A binder for the UPF0102 protein GJS41_04685, from an unclassified Kangiella, has to satisfy several kinds of chemistry at once. The site combines nonpolar side chains on a helix and nearby strands with charged residues and loops whose backbone groups are exposed. Covering nonpolar surface is generally favorable, but polar groups taken out of water need new partners.

The target sequence is: MEKDSQAIGQVAEAWCKDYLCTKGLQFVEQNYHSRFGEIDLIFLDCNSDPETLVFVEVRYRANSDYGTGSETVTIYKQQKLIKTAQVFLQKERGFLNYNARFDVVSISSANDNKESFEADWQSNAFQANAW

The starting binder, a nanobody (VHH), is: EVQLVESGGGLVQPGGSLRLSCAASGGTSNSLFDGWFRQAPGKEREFVAAIWPRSGNTAYADSVKGRFTISADNSKNTAYLQMNSLKPEDTAVYYCAKFDRDFNADWGQGTLVTVSS

The two are predicted to dock like this:
Amino acid sequence: MEKDSQAIGQVAEAWCKDYLCTKGLQFVEQNYHSRFGEIDLIFLDCNSDPETLVFVEVRYRANSDYGTGSETVTIYKQQKLIKTAQVFLQKERGFLNYNARFDVVSISSANDNKESFEADWQSNAFQANAW
Amino acid sequence: EVQLVESGGGLVQPGGSLRLSCAASGGTSNSLFDGWFRQAPGKEREFVAAIWPRSGNTAYADSVKGRFTISADNSKNTAYLQMNSLKPEDTAVYYCAKFDRDFNADWGQGTLVTVSS
Repeated sequence: MEKDSQAIGQVAEAWCKDYLCTKGLQFVEQNYHSRFGEIDLIFLDCNSDPETLVFVEVRYRANSDYGTGSETVTIYKQQKLIKTAQVFLQKERGFLNYNARFDVVSISSANDNKESFEADWQSNAFQANAW
Repeated sequence: EVQLVESGGGLVQPGGSLRLSCAASGGTSNSLFDGWFRQAPGKEREFVAAIWPRSGNTAYADSVKGRFTISADNSKNTAYLQMNSLKPEDTAVYYCAKFDRDFNADWGQGTLVTVSS
């Protein structure tokens, strides 16, 4: 066996999309590309006041990576995500009056027989103070 | 050493159905979940479906939701992909994979599915 980072990333994104839908977020877009980078998932949180557009970075972590601290999104990656979100908002003018936030969902395998994946959902994991 | 063998591929007309199988041989598989992926000519391999056999949880690519169903028979260590309402864009080599808890994967060699008039 060997790791296949592209394959597991695709499985993790599909799983995370379903997971966030079960938590009440409404799916908007996936794999949104700009010249600055890519956003994995975009959702709408209609239960917040004001309603909030949620830009999601999906990360996956093997159990062998436990305790490494590699789940933090770098400042460089944060800047790319922010710039890509700005492009999205300029093109999708219907969302201009919404709040926006960036979430990180870290996906890992459960160690027991009861769960498929585990998610560590970090709501508002970083902020775009300079929109 | 575990070997994965896909079967059930072939030529089918649009709107038709096929059932793919992924059988493990040569040992005990301790995979956490099973997946199907596909690769069309000139394209990157893409995710199709996954199943966690112990929980029964599944995940699907949007392009196949409602048309494809993944299942598993734990007693036979076999995963299945039922493909209904097939379209020409489903034409690809289909690969099964078994993933362990550290996301290491064993891959099959692939089975060709051709959807054409």

All structures and binding outcomes here are computed from models of the complex, not measured. Numbering is sequential along each chain and follows no antibody scheme.

In the starting design, the binder's framework lies against the target's helix, while its three loops, CDR1, CDR2 and CDR3, also reach the strands and loops. Each candidate is made from the best design so far and compared with it.

What does R101V/F103L, in CDR3, do?

Result: It scores about level with the starting design and is not kept. Val101 lacks the arginine's hydrogen bonds to target Ser109 and Ala110. Leu103 still meets target Ile8 and Tyr60 but misses Arg61, Ala62, Ser108 and Phe117. The contacts do not explain why these losses cost so little.

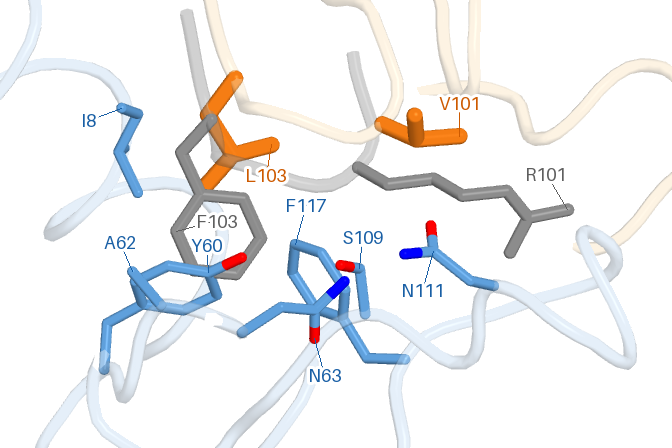
R101V/F103L, with old side chains in gray, new ones in orange and target residues, including Ile8, Tyr60 and Ser109, in blue. The close-ups each come from a single predicted structure, whose polar contacts are dashed; a bond that most other predictions lack is treated as absent in the text.

How does D102S, in the same loop, fare?

Result: Predicted binding is essentially unchanged, so the starting design stays. Asp102 hydrogen-bonds to the backbone of target Ser64, whereas serine only grazes that stretch, suggesting that the bond contributes little.

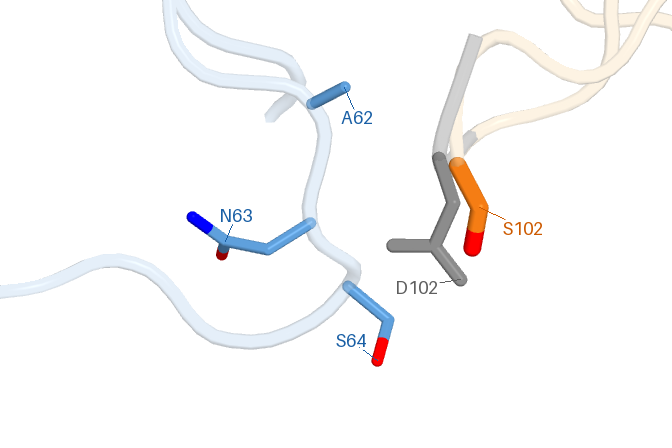
D102S beside target Ala62, Asn63 and Ser64.

What follows from W52Y/N104Y?

Result: This candidate is predicted to bind more weakly and is dropped. In CDR2, Tyr52 gains a hydrogen bond to target Ser109 but loses the tryptophan's packing against target Val11 and Trp15. In CDR3, Tyr104 extends contact from target Met1 to Glu2 and Lys3. The lost nonpolar packing may outweigh these polar additions.

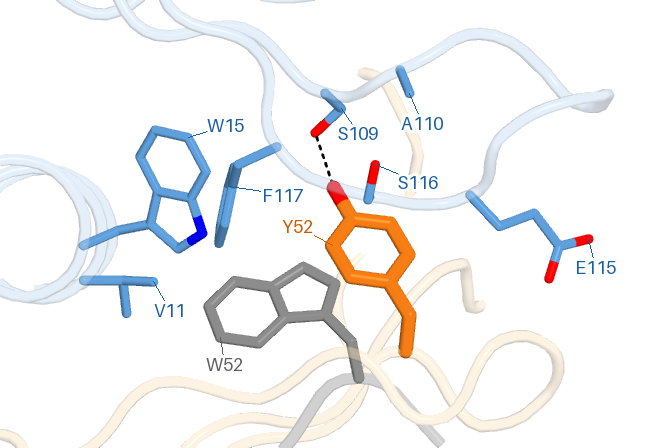
W52Y among target Val11, Trp15, Ser109 and Phe117.

What about N57V/N104V?

Result: The pair is predicted to improve binding and gives the best design so far. In CDR2, position 57 trades a glancing contact with target Ser116 for one with Trp15. Val104 gives up the asparagine's packing against target Met1, and binder Arg45 loses its salt bridge to target Asp4. Nothing in these contacts accounts for the gain.

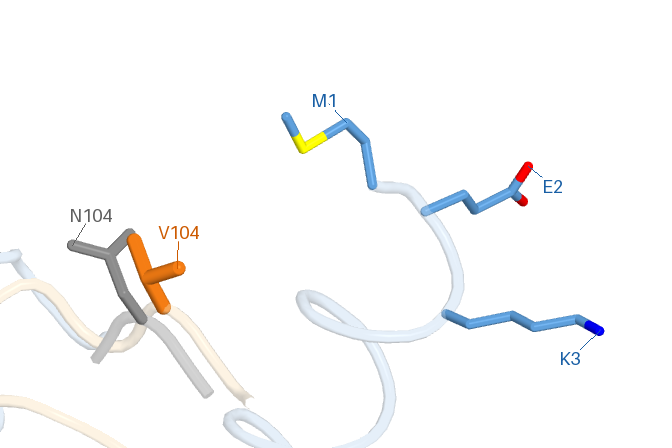
N104V near target Met1, Glu2 and Lys3.

With both valines in place, what does D102S/F103L do?

Result: It scores below the best design so far and is set aside. Ser102 loses the aspartate's faint contacts, and Leu103 retains target Ile8 and Tyr60 but not Arg61, Ala62 or Phe117. Leucine may fill this space less well, although each mutation was tolerated in an earlier candidate, so context seems to matter.

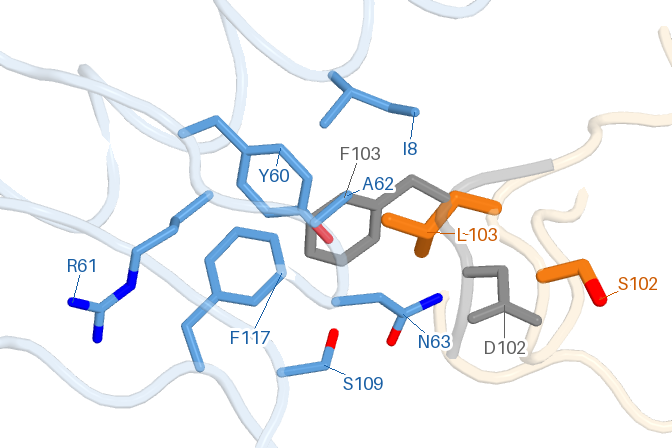
D102S/F103L with target Ile8, Tyr60, Ala62 and Phe117.

How does R54N/F103Q compare?

Result: It scores about the same and is not carried forward. In CDR2, Arg54 only brushes target Asn113, while Asn54 rests against target Lys114. Gln103 keeps target Ile8, Tyr60 and Ala62 but loses Arg61 and Phe117. Either glutamine is an adequate substitute or new contacts elsewhere compensate.

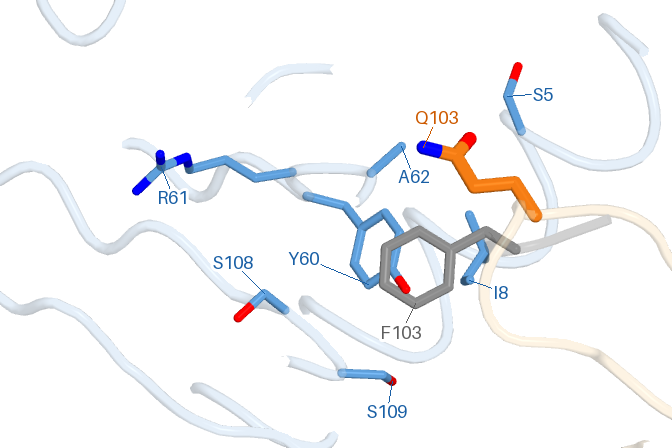
F103Q facing target Ile8, Tyr60 and Ala62.

What happens with R54L/V57I, both in CDR2?

Result: Predicted binding holds steady, and neither mutation is kept. Leu54 finds no lasting partner, while Ile57 lies against target Ser116 where valine only skimmed target Trp15. Extra nonpolar surface at these positions appears to offer little.

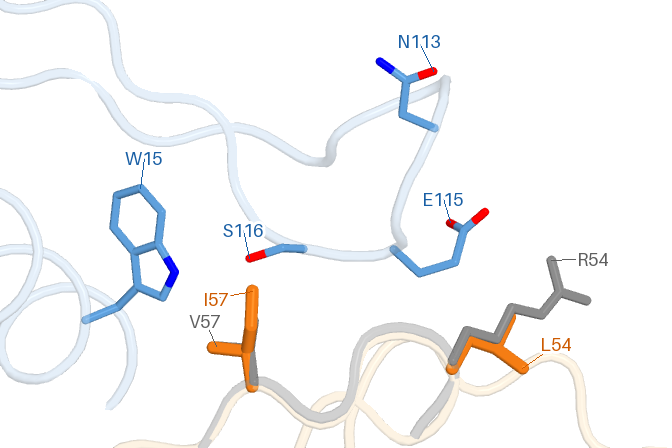
R54L/V57I near target Trp15, Asn113 and Ser116.

What does L32Y, in CDR1, change?

Result: It is predicted to bind more tightly and becomes the best design so far. Leucine packs only against target Ser109. Tyrosine keeps that contact, adds target Phe117 and hydrogen-bonds to the backbone of target Ala110 and Ser116. A ring with a polar tip plausibly suits this spot, where nonpolar surface lies beside exposed backbone.

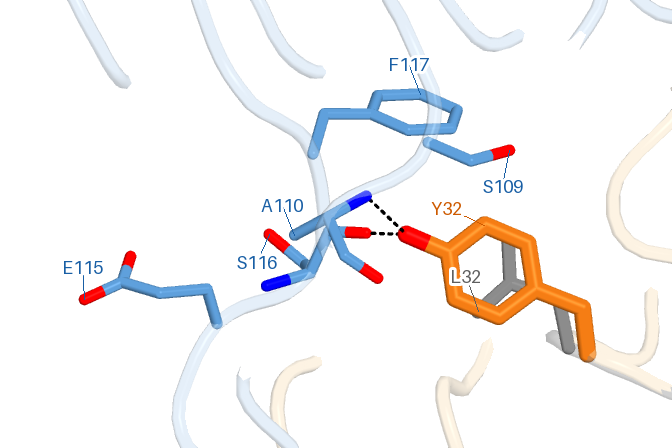
L32Y with target Ser109, Ala110, Ser116 and Phe117.

With Tyr32 carried forward, how does F33Y/F99L fare?

Result: The pair is predicted to impair binding and is dropped. In CDR1, Tyr33 keeps target Phe117 but loses Ile8 and Val11. In CDR3, Leu99 leaves target Ala7 and only grazes Ile8. Binder Tyr32 also loses its hydrogen bonds and its contact with target Phe117, so the cost may come from thinner helix packing, a disturbed neighbor or both.

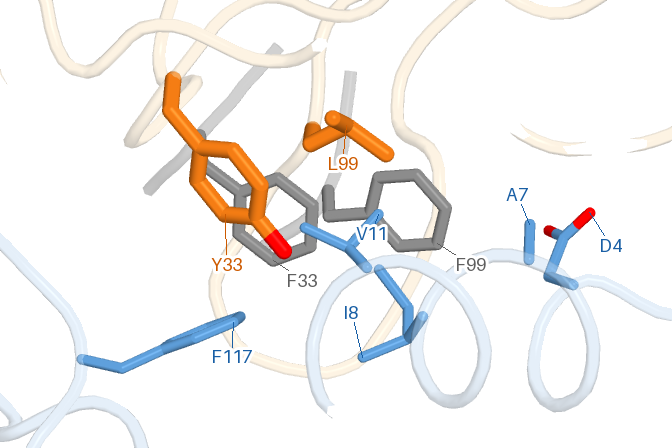
F33Y/F99L beside target Ala7, Ile8, Val11 and Phe117.

What is the effect of Y32A/F103W?

Result: This candidate scores below the best design so far, which stays. Ala32 makes none of the tyrosine's contacts. Trp103 preserves all of the phenylalanine's packing and adds a hydrogen bond to target Ser109, which makes the missing tyrosine the likelier cause.

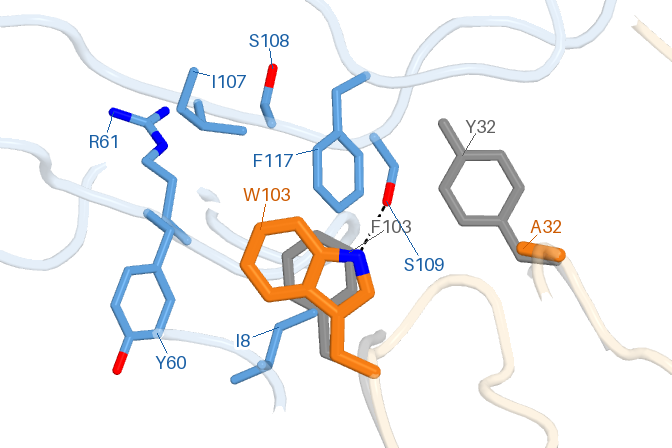
Y32A/F103W among target Ile8, Tyr60, Ser109 and Phe117.

Where does S55G/F99L land?

Result: It is predicted to bind far more weakly and is discarded. In CDR2, Gly55 loses the serine's packing against target Lys114 and Glu115, while Leu99 scarcely reaches target Ala7. Glycine may also loosen the loop. Both candidates carrying F99L score lower, but neither isolates it.

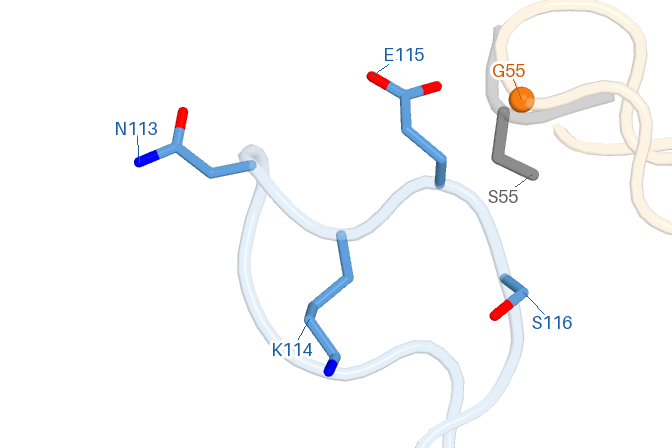
S55G beside target Lys114 and Glu115.

What does W52I do on its own?

Result: It scores far below the best design so far and is not kept. The modeled complex settles on no reliable arrangement, so the new contacts are unknown. Trp52 spans target Val11, Trp15, Ser116 and Phe117, a surface probably too broad for a small, branched side chain.

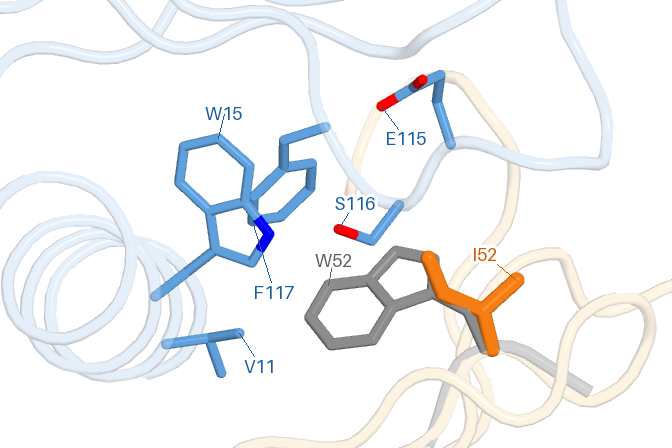
W52I laid onto the earlier design's pose, near target Val11, Trp15 and Phe117.

And W52F/R101Q?

Result: Binding is predicted to be weaker, so the pair is dropped. Gln101 preserves the arginine's hydrogen bonds to target Ser109 and Ala110. Phe52, like the earlier tyrosine, lies against target Glu115, Ser116 and Phe117 but misses Val11 and Trp15. This suggests that tryptophan's larger ring system is needed to bridge the target's helix and loop.

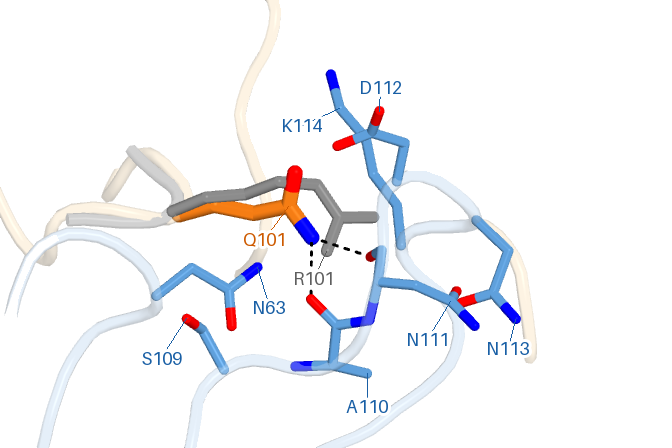
R101Q near target Ser109 and Ala110.

How does Y32L/F103L compare?

Result: It is predicted to impair binding and is set aside. Leu32 only brushes target Ser109 and has no hydroxyl for hydrogen bonding, while Leu103 again reaches only target Ile8 and Tyr60. Undoing L32Y probably explains at least part of the decline.

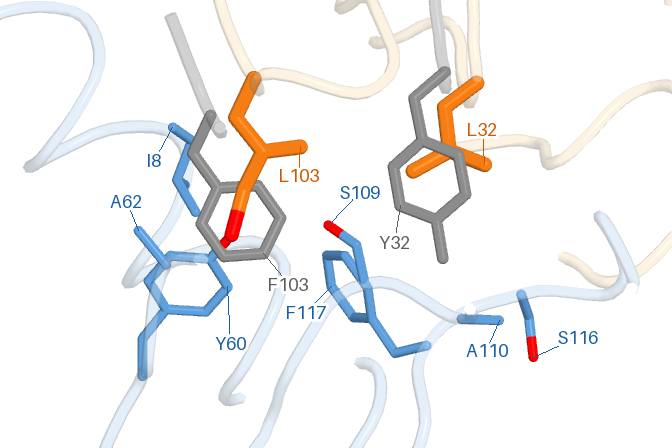
Y32L/F103L with target Ile8, Tyr60, Ser109 and Phe117.

What comes of V104N/A105L, in CDR3?

Result: It is predicted to bind more tightly and becomes the best design so far. The restored Asn104 packs against target Met1 and Lys3, whereas valine only grazed target Asp4. Ala105 made a backbone hydrogen bond to target Asp4; Leu105 packs against that residue and bonds backbone to backbone with target Glu2. A closer fit along the target's N-terminus may explain the gain, though neither mutation can take sole credit.

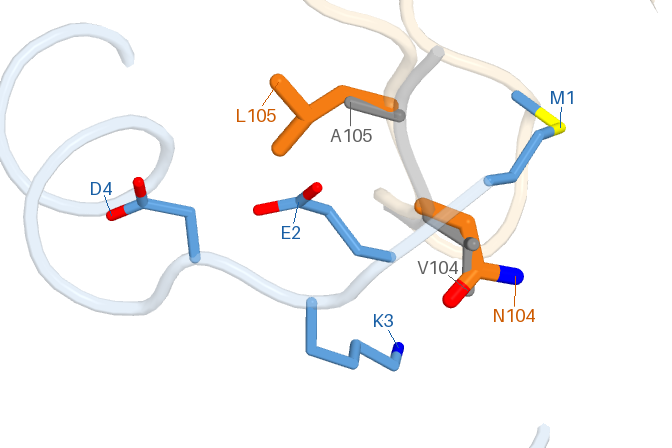
V104N/A105L along target Met1, Glu2, Lys3 and Asp4.

The best design overall carries L32Y/N57V/A105L, with position 104 back to asparagine. It scores far above the start, and its interface is modeled with confidence.

Its sequence is: EVQLVESGGGLVQPGGSLRLSCAASGGTSNSYFDGWFRQAPGKEREFVAAIWPRSGVTAYADSVKGRFTISADNSKNTAYLQMNSLKPEDTAVYYCAKFDRDFNLDWGQGTLVTVSS

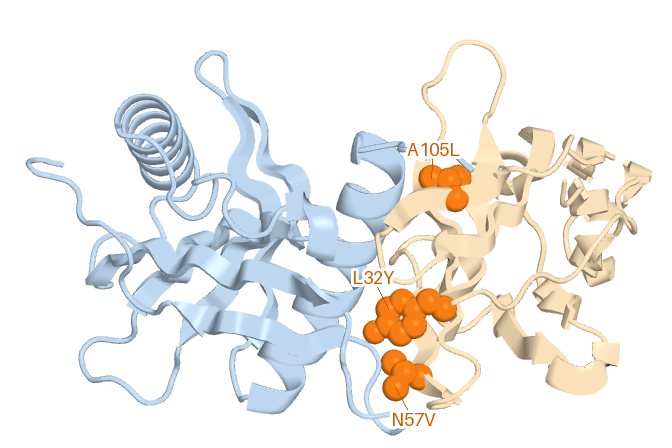
The final complex, with the target pale blue, the binder pale orange and the L32Y/N57V/A105L side chains as orange spheres.

For this target, the predictions favor broad aromatic packing bordered by hydrogen bonds to backbone. The clearest preferences in the binder are tyrosine at 32, which offers both, and tryptophan at 52, which reaches from the target's helix to its Phe117. Binder Phe33, Phe37, Phe47, Phe99 and Trp107 cover the helix, and binder Asp62 and Lys65 form salt bridges with target Lys17 and Asp18, though the framework positions are untested. Binder Phe103 packs widely around target Ile8 and Tyr60, yet leucine or glutamine there is sometimes tolerated. Binder Asn104 and Leu105 are favored together along the target's N-terminus, while the individual contribution of binder Val57 remains uncertain.

Binder positions 54, 101 and 102 appear more forgiving. The predictions argue against smaller side chains at 32 and 52 and, less certainly because these mutations come only in pairs, against tyrosine at 33, glycine at 55 and leucine at 99.